Designing a minibinder for an EVE domain protein

How does a small protein grip a surface that mixes very short side chains with polar and acidic ones? Our target, an EVE domain-containing protein from Planctomycetota, presents just such a site on a short helix and its neighbouring loops. Glycine and alanine offer little to bury, while polar groups need new partners when they give up water.

Target sequence: MAGKKHWLFKQEPGCYAWGQLLAEGSTWWDGVANALACKHLLAIRPDDCIFFYHTGKEKAVVGEMRAIRGPQVPPGGPADARPTVQVAPVCPLPRPVTLTEIKADPLLAGWDLVRLPRLSVLPVSLQQWQRVWELAKTDV

Starting binder, 67 residues: QRSTPEELAAARRLARLGNMNFEAALRYNGGDARAVVRFFFEAFERRARYGEPPTPEAQRLFERVLQ

Here is the predicted structure of the unmutated complex.
Amino acid sequence: MAGKKHWLFKQEPGCYAWGQLLAEGSTWWDGVANALACKHLLAIRPDDCIFFYHTGKEKAVVGEMRAIRGPQVPPGGPADARPTVQVAPVCPLPRPVTLTEIKADPLLAGWDLVRLPRLSVLPVSLQQWQRVWELAKTDV
Amino acid sequence: QRSTPEELAAARRLARLGNMNFEAALRYNGGDARAVVRFFFEAFERRARYGEPPTPEAQRLFERVLQ
């Protein structure tokens, strides 16, 4: 239990939305091709905490999920299959926390979410995790 | 049109078989039970890619409802 890590996964809501994850109950988070994002996936362990981030027009953290299985490469998949992690939803945030708010926050401005806008799987420090939750609990 | 009792029962059974949230799925799909069954079919197809194929019962329900 000690040493749980925190992550953020990005997804276009037109492709797979938070509401779909709530309905499905769990999913294998596939489609990650970027080498650094794959390296991060390989570092995830069961029980790690993960923010669900909607890209596109929303550009916001919308919920928390948890790694429940993996990382693993699918056994019968393509010859170049990449590792993935199975995730399950924990809860929605009380409100979405937007990228605009995150960029404006001095505790979050150095986070890879801001620095590396194309990276779809990234680490979150405990301080960053807590700050996003604080923002989610306050009015904009 | 309106969802039939058979479509609703299949969707509920599939949710139990997959440990999925029927009420959330129904809400996400606008109250349309056939759309829920299609949604669950896609979810089971994703699971099958990672070594979790549907049970024979789930397969029969998909065939019955979705043709």

The binder initially meets this site with its second and third helices and nearby loops. Each step mutates the best design so far, which we call the parent. All the structures and binding effects here come from computer prediction, with none measured at the bench.

Step 1. We begin with Ala24→Arg + Ala43→Asn + Tyr50→Arg. The binder's alanines rest on target Ala23 and Glu24 respectively, and its tyrosine on target Trp28, Pro74 and Thr84. Binding is expected to decrease sharply relative to the parent. No reliable pose emerges; crowding at the alanine sites and loss of the ring are both possible causes.

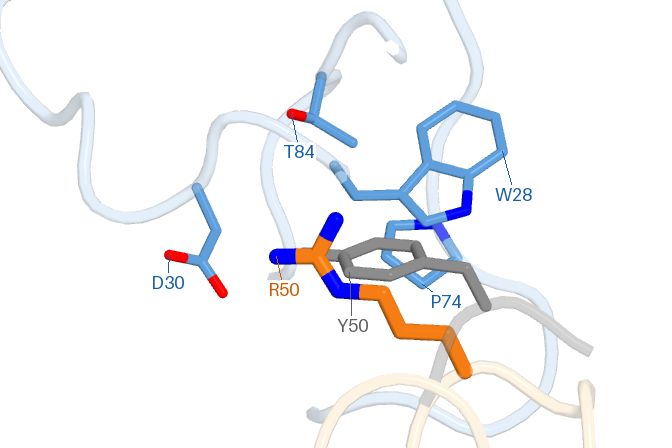
Tyr50→Arg laid onto the parent's pose, with the old side chain gray, the new one orange, and target Trp28, Asp30, Pro74 and Thr84 blue. These views use one predicted model apiece and draw its polar contacts as dashes; the text counts only contacts that most of the models share.

Step 2. Next comes Met20→Tyr + Tyr50→Leu. The binder's loop methionine lies against target Glu24, and Tyr50 covers the target's Trp28 patch. What this pair does, basically, is greatly reduce predicted binding. The binder cannot be placed with confidence, so contacts offer no explanation.

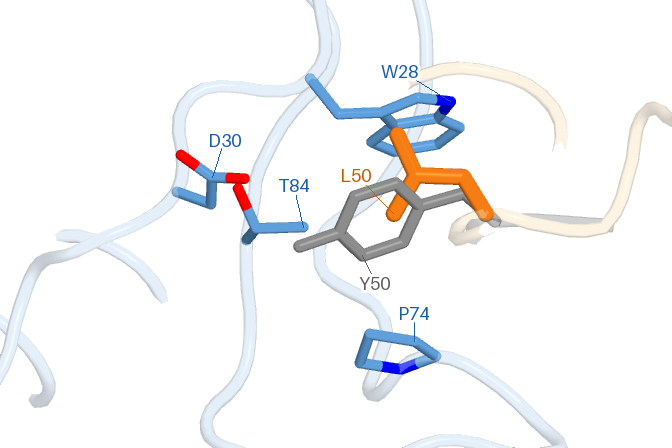
Tyr50→Leu on the parent's pose, beside target Trp28, Asp30, Pro74 and Thr84.

Step 3. Tyr28→Leu + Tyr50→Leu replaces that same ring and another on helix 2, which touches target Gly19 and hydrogen-bonds to target Gln20. Should these mutations be adopted, the target is predicted to be held far more weakly. The pose is uncertain, but leucine may substitute poorly for a broad ring with a hydroxyl.

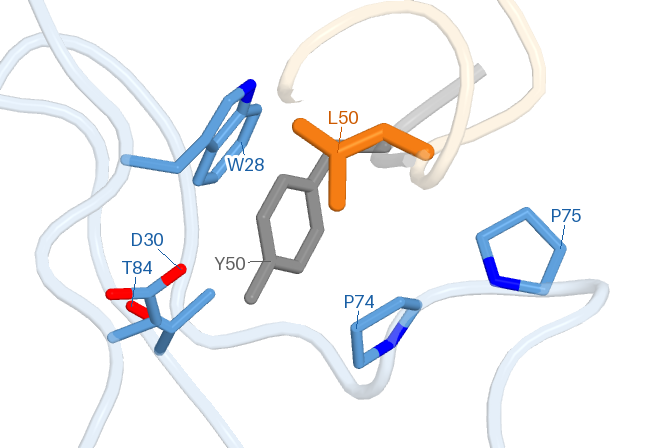
Tyr50→Leu on the parent's pose, near target Trp28, Pro74, Pro75 and Thr84.

Step 4. Tyr28→Gln + Ala43→Met + Tyr50→His alters the residues facing target Gln20, Glu24 and Trp28 respectively. Set against the parent, this variant's computed binding is inferior. Without a dependable pose, we cannot apportion the loss.

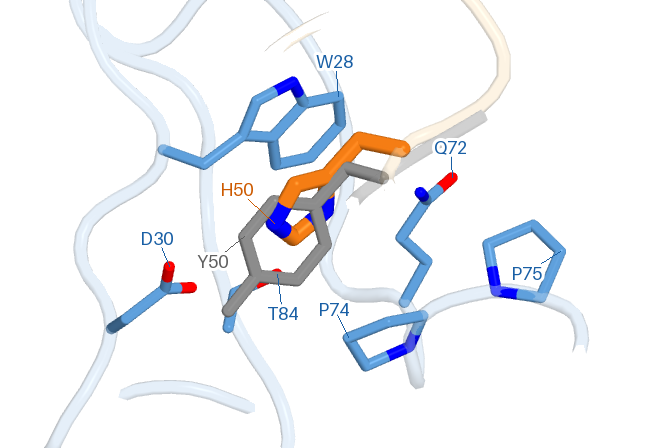
Tyr50→His with target Trp28, Asp30, Pro74 and Thr84.

Step 5. Now consider Arg46→Leu + Glu52→Asp. Binder Arg46 forms a salt bridge with target Glu24, and binder Glu52 another with target Arg69. Assuming the binder acquires both mutations, the modelled complex is much less stable. No clear arrangement appears, plausibly because one bridge loses its positive charge and the other some reach.

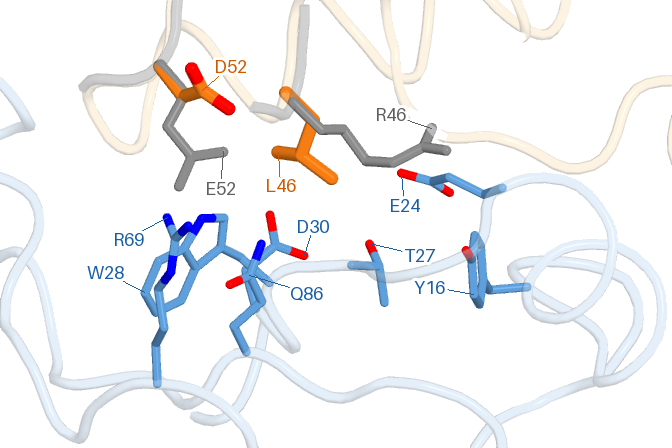
Arg46→Leu + Glu52→Asp on the parent's pose, with target Glu24, Asp30 and Arg69.

Step 6. Ala43→Leu + Tyr50→Arg changes helix 3 where it meets target Glu24 and the Trp28 patch. With the parent as the baseline, the pair steeply lowers predicted affinity. The geometry is unresolved, although leucine may be too bulky for the alanine's place.

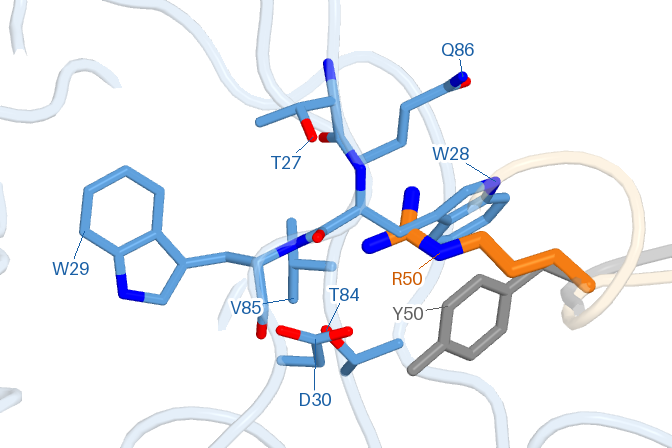
Tyr50→Arg on the parent's pose, near target Trp28, Asp30 and Thr84.

Step 7. In Ala25→Leu + Ala43→Ile, the first alanine only grazes target Ala23, while the second sits against target Glu24. Binding is expected to fall far below the parent's, and no trustworthy pose is found. Four variants with larger residues at binder position 43 have now lost ground, suggesting limited room, though none changes that position alone.

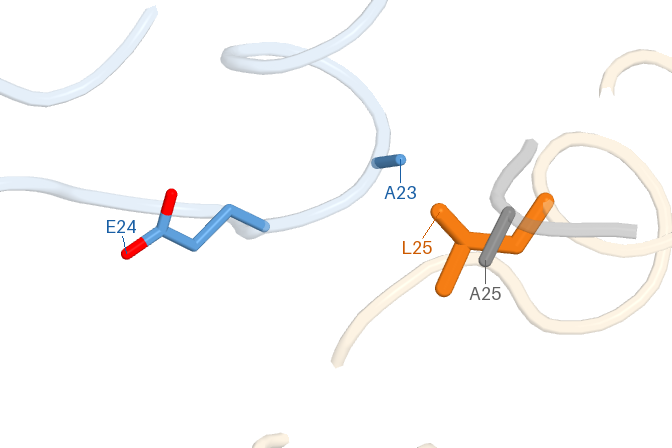
Ala25→Leu on the parent's pose, beside target Ala23 and Glu24.

Step 8. Asn19→Gly + Ala43→Ser changes a loop residue that brushes target Glu24 and the alanine that rests on it. What this does is boost predicted binding, and the variant becomes the parent. Binder Ser43 keeps the packing and adds a hydrogen bond to target Glu24, while the new glycine just skims target Glu24 and Gly25. A small hydroxyl probably suits a tight space beside a carboxylate, but glycine's backbone freedom could also contribute.

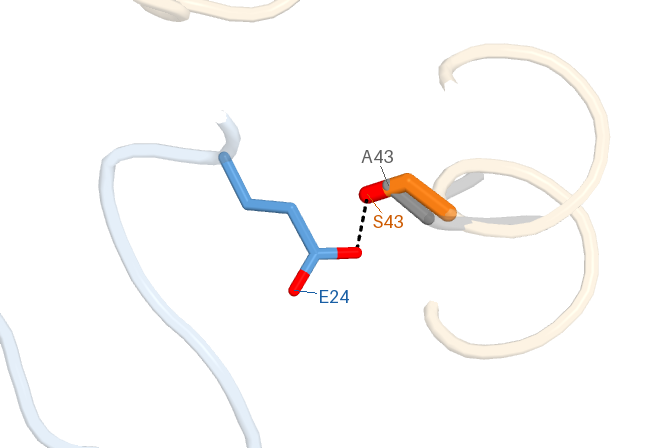
Ala43→Ser beside target Glu24.

Step 9. Take Met20→Leu + Phe39→Met + Tyr50→Arg. The methionine touches target Glu24, and the phenylalanine target Gln20, Ala23 and Glu24. The tyrosine now lies on target Trp28, Pro74 and Asp30, hydrogen-bonding to the last. With these mutations adopted, the target is predicted to be held more tightly, so all three carry forward. The pose shifts: binder Leu20 stays on target Glu24, Met39 meets target Gly19 and Gln20 with a backbone hydrogen bond to the latter, and Arg50 has no consistent partner. Binder Tyr28 trades target Gln20 for Trp18, Ser43 bonds to target Gln20, Arg46 reaches target Tyr16, and Ala24 leaves target Ala23. Flexible Met39 may permit this reseating, but its effect is not isolated.

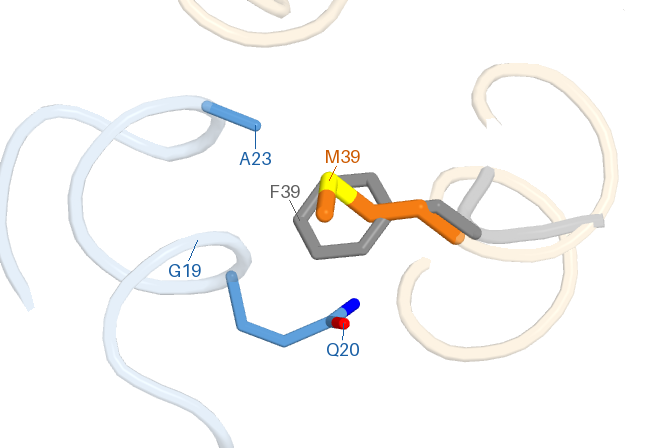
Phe39→Met, with the old binder laid onto the new pose, near target Gly19, Gln20 and Ala23.

Step 10. Leu20→Met + Glu42→Thr replaces the leucine on target Glu24 and a glutamate that scarcely reaches target Gln20. Assuming the binder acquires both, the modelled complex is more stable, and this becomes our parent. The restored methionine covers target Ala23 and Glu24, and the threonine settles against target Cys15 and Gln20. Binder Arg46 gains a salt bridge to target Asp30 and hydrogen bonds to target Thr27 and the Trp28 backbone. Meanwhile, binder Met39 loses its hydrogen bond and Ser43 its bond to target Glu24. Added packing and one less negative charge near an acidic surface may both help.

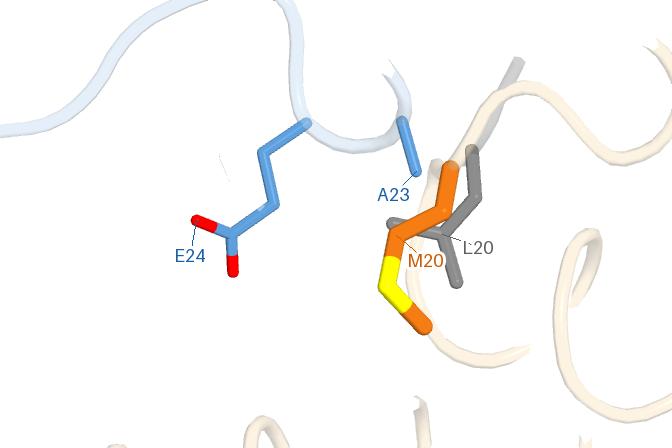
Leu20→Met beside target Ala23 and Glu24.

Step 11. Ala25→Asp + Arg47→Thr changes an alanine at the fringe of target Ala23 and an arginine salt-bridged to target Glu24. Relative to the parent, the pair drastically lowers computed affinity. There is no convincing pose, but both mutations make the binder more negative, which probably sits badly with that glutamate.

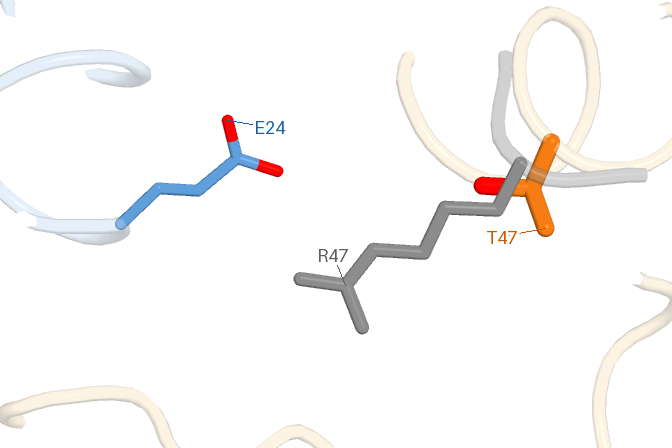
Arg47→Thr on the parent's pose, beside target Glu24.

Step 12. In Met39→Phe + Thr42→Asn, the methionine starts against target Gly19 and Gln20, and the threonine against target Cys15 and Gln20. Binding is expected to decrease greatly, and the binder's placement becomes unreliable. Phenylalanine was accommodated earlier, so perhaps it fits the shifted pose poorly, or asparagine cannot reproduce threonine's packing.

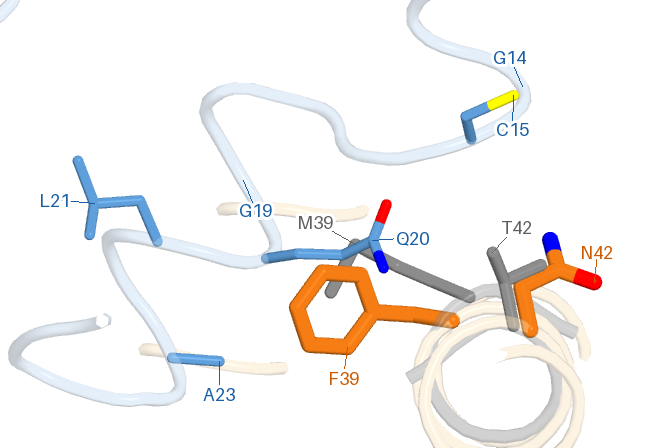
Met39→Phe + Thr42→Asn on the parent's pose, with target Cys15, Gly19 and Gln20.

Step 13. Met20→Val + Met39→Ile + Arg46→Phe replaces both methionines lying on the target helix, plus the arginine contacting target Tyr16, Glu24, Thr27, Trp28 and Asp30. What this trio does is severely reduce predicted binding, leaving no settled pose. Phenylalanine cannot supply arginine's polar bonds, a likely cost, and the branched replacements may fit less readily than methionine.

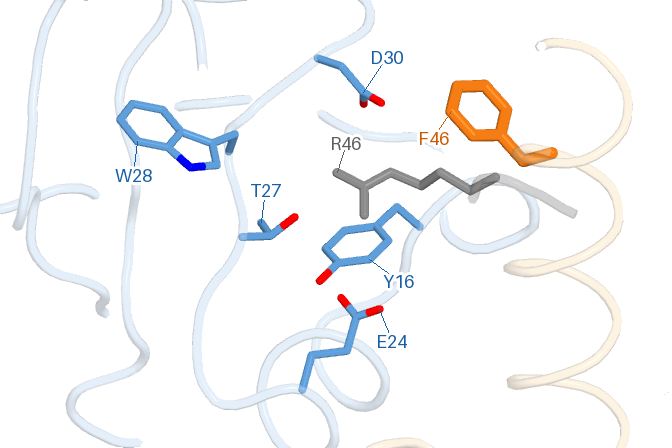
Arg46→Phe on the parent's pose, among target Tyr16, Glu24, Thr27, Trp28 and Asp30.

Step 14. Tyr28→His + Met39→Asn changes two residues that share target Gly19, the tyrosine also touching target Trp18 and the methionine target Gln20. Should the pair be adopted, the predicted grip is far weaker. No firm pose results; smaller, more polar side chains may cover this stretch of helix inadequately.

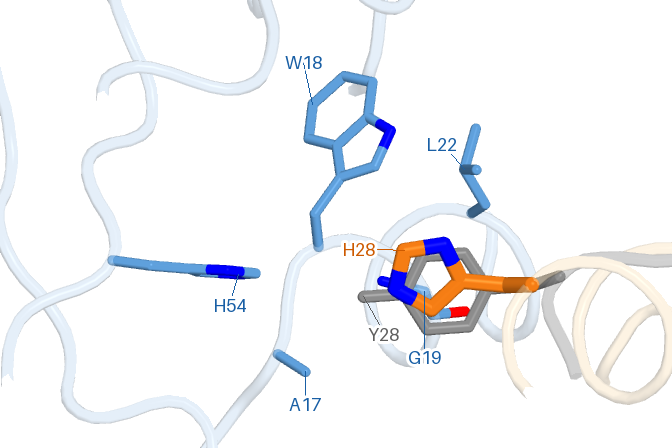
Tyr28→His with target Ala17, Trp18, Gly19, Leu22 and His54.

Step 15. Consider Ala24→Leu + Tyr28→Trp + Arg50→Gln. The alanine touches target Leu22, and the tyrosine target Trp18 and Gly19. In this parent, the arginine bonds to the target's Trp28 backbone and forms a salt bridge with its Asp30. Set against the parent, the variant's computed binding is inferior. Leucine keeps the alanine's contact and tryptophan extends to target Ala17 and His54, but glutamine makes only a backbone-to-backbone hydrogen bond with target Gly77. Binder Met39, Thr42 and Ser43 gain hydrogen bonds, while Met20, Met39 and Thr42 lose some packing. The lost bridge and packing may outweigh the additions.

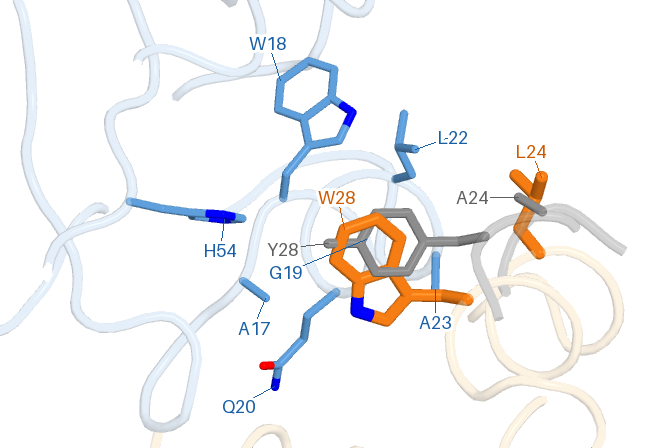
Tyr28→Trp + Ala24→Leu with target Ala17, Trp18, Gly19, Leu22 and His54.

Step 16. Gly19→Ile + Met20→Phe + Tyr28→Lys changes the binder's glycine that grazes target Ala23, its methionine on target Ala23 and Glu24, and its tyrosine on target Trp18 and Gly19. With the parent as the baseline, predicted affinity drops steeply. The pose is indeterminate; a bulkier loop and the loss of the tyrosine ring are both candidates.

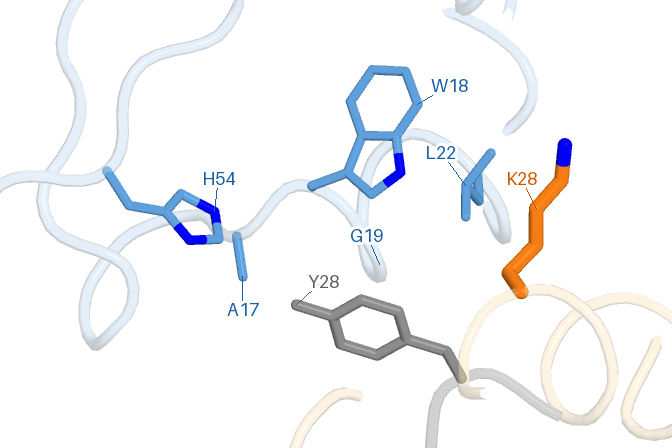
Tyr28→Lys on the parent's pose, near target Trp18, Gly19 and Leu22.

The best design is therefore the one from step 10, carrying Asn19→Gly + Phe39→Met + Glu42→Thr + Ala43→Ser + Tyr50→Arg. Its interface is modelled with confidence, and its predicted binding is far better than the starting binder's.

Final sequence: QRSTPEELAAARRLARLGGMNFEAALRYNGGDARAVVRMFFTSFERRARRGEPPTPEAQRLFERVLQ

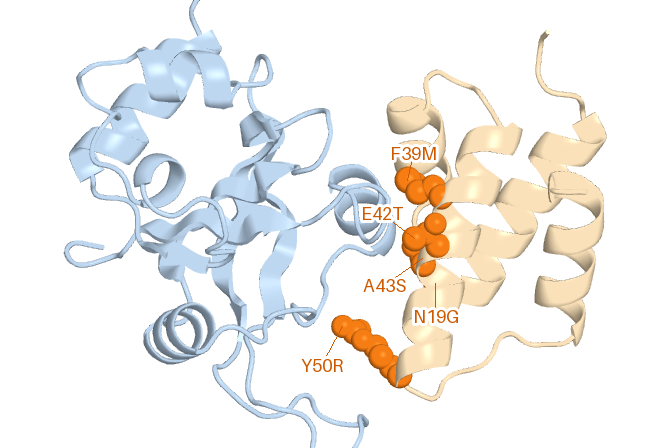
The whole final complex, with the target pale blue, the binder pale orange, and side chains that differ from the start as orange spheres.

So what does this target want? The predictions favor arginines along binder helix 3 facing its acidic residues: Arg47 pairs with target Glu24, Arg50 with target Asp30, and Arg46 spans both. Beside them they favor small, neutral side chains, with Thr42 against target Cys15 and Gln20, and Ser43 hydrogen-bonded to that glutamine.

Over the target helix, they favor flexible methionines at binder positions 20 and 39, tyrosine at 28 and alanine at 24, while binder Asn21 makes a backbone hydrogen bond to target Ala23. They disfavor bulk at binder position 43, added negative charge, and removal of the interface arginines. Because the mutations always come in groups, these preferences are inferences that depend on context: Tyr50→Arg appears in two heavy predicted losses, yet belongs to the best design.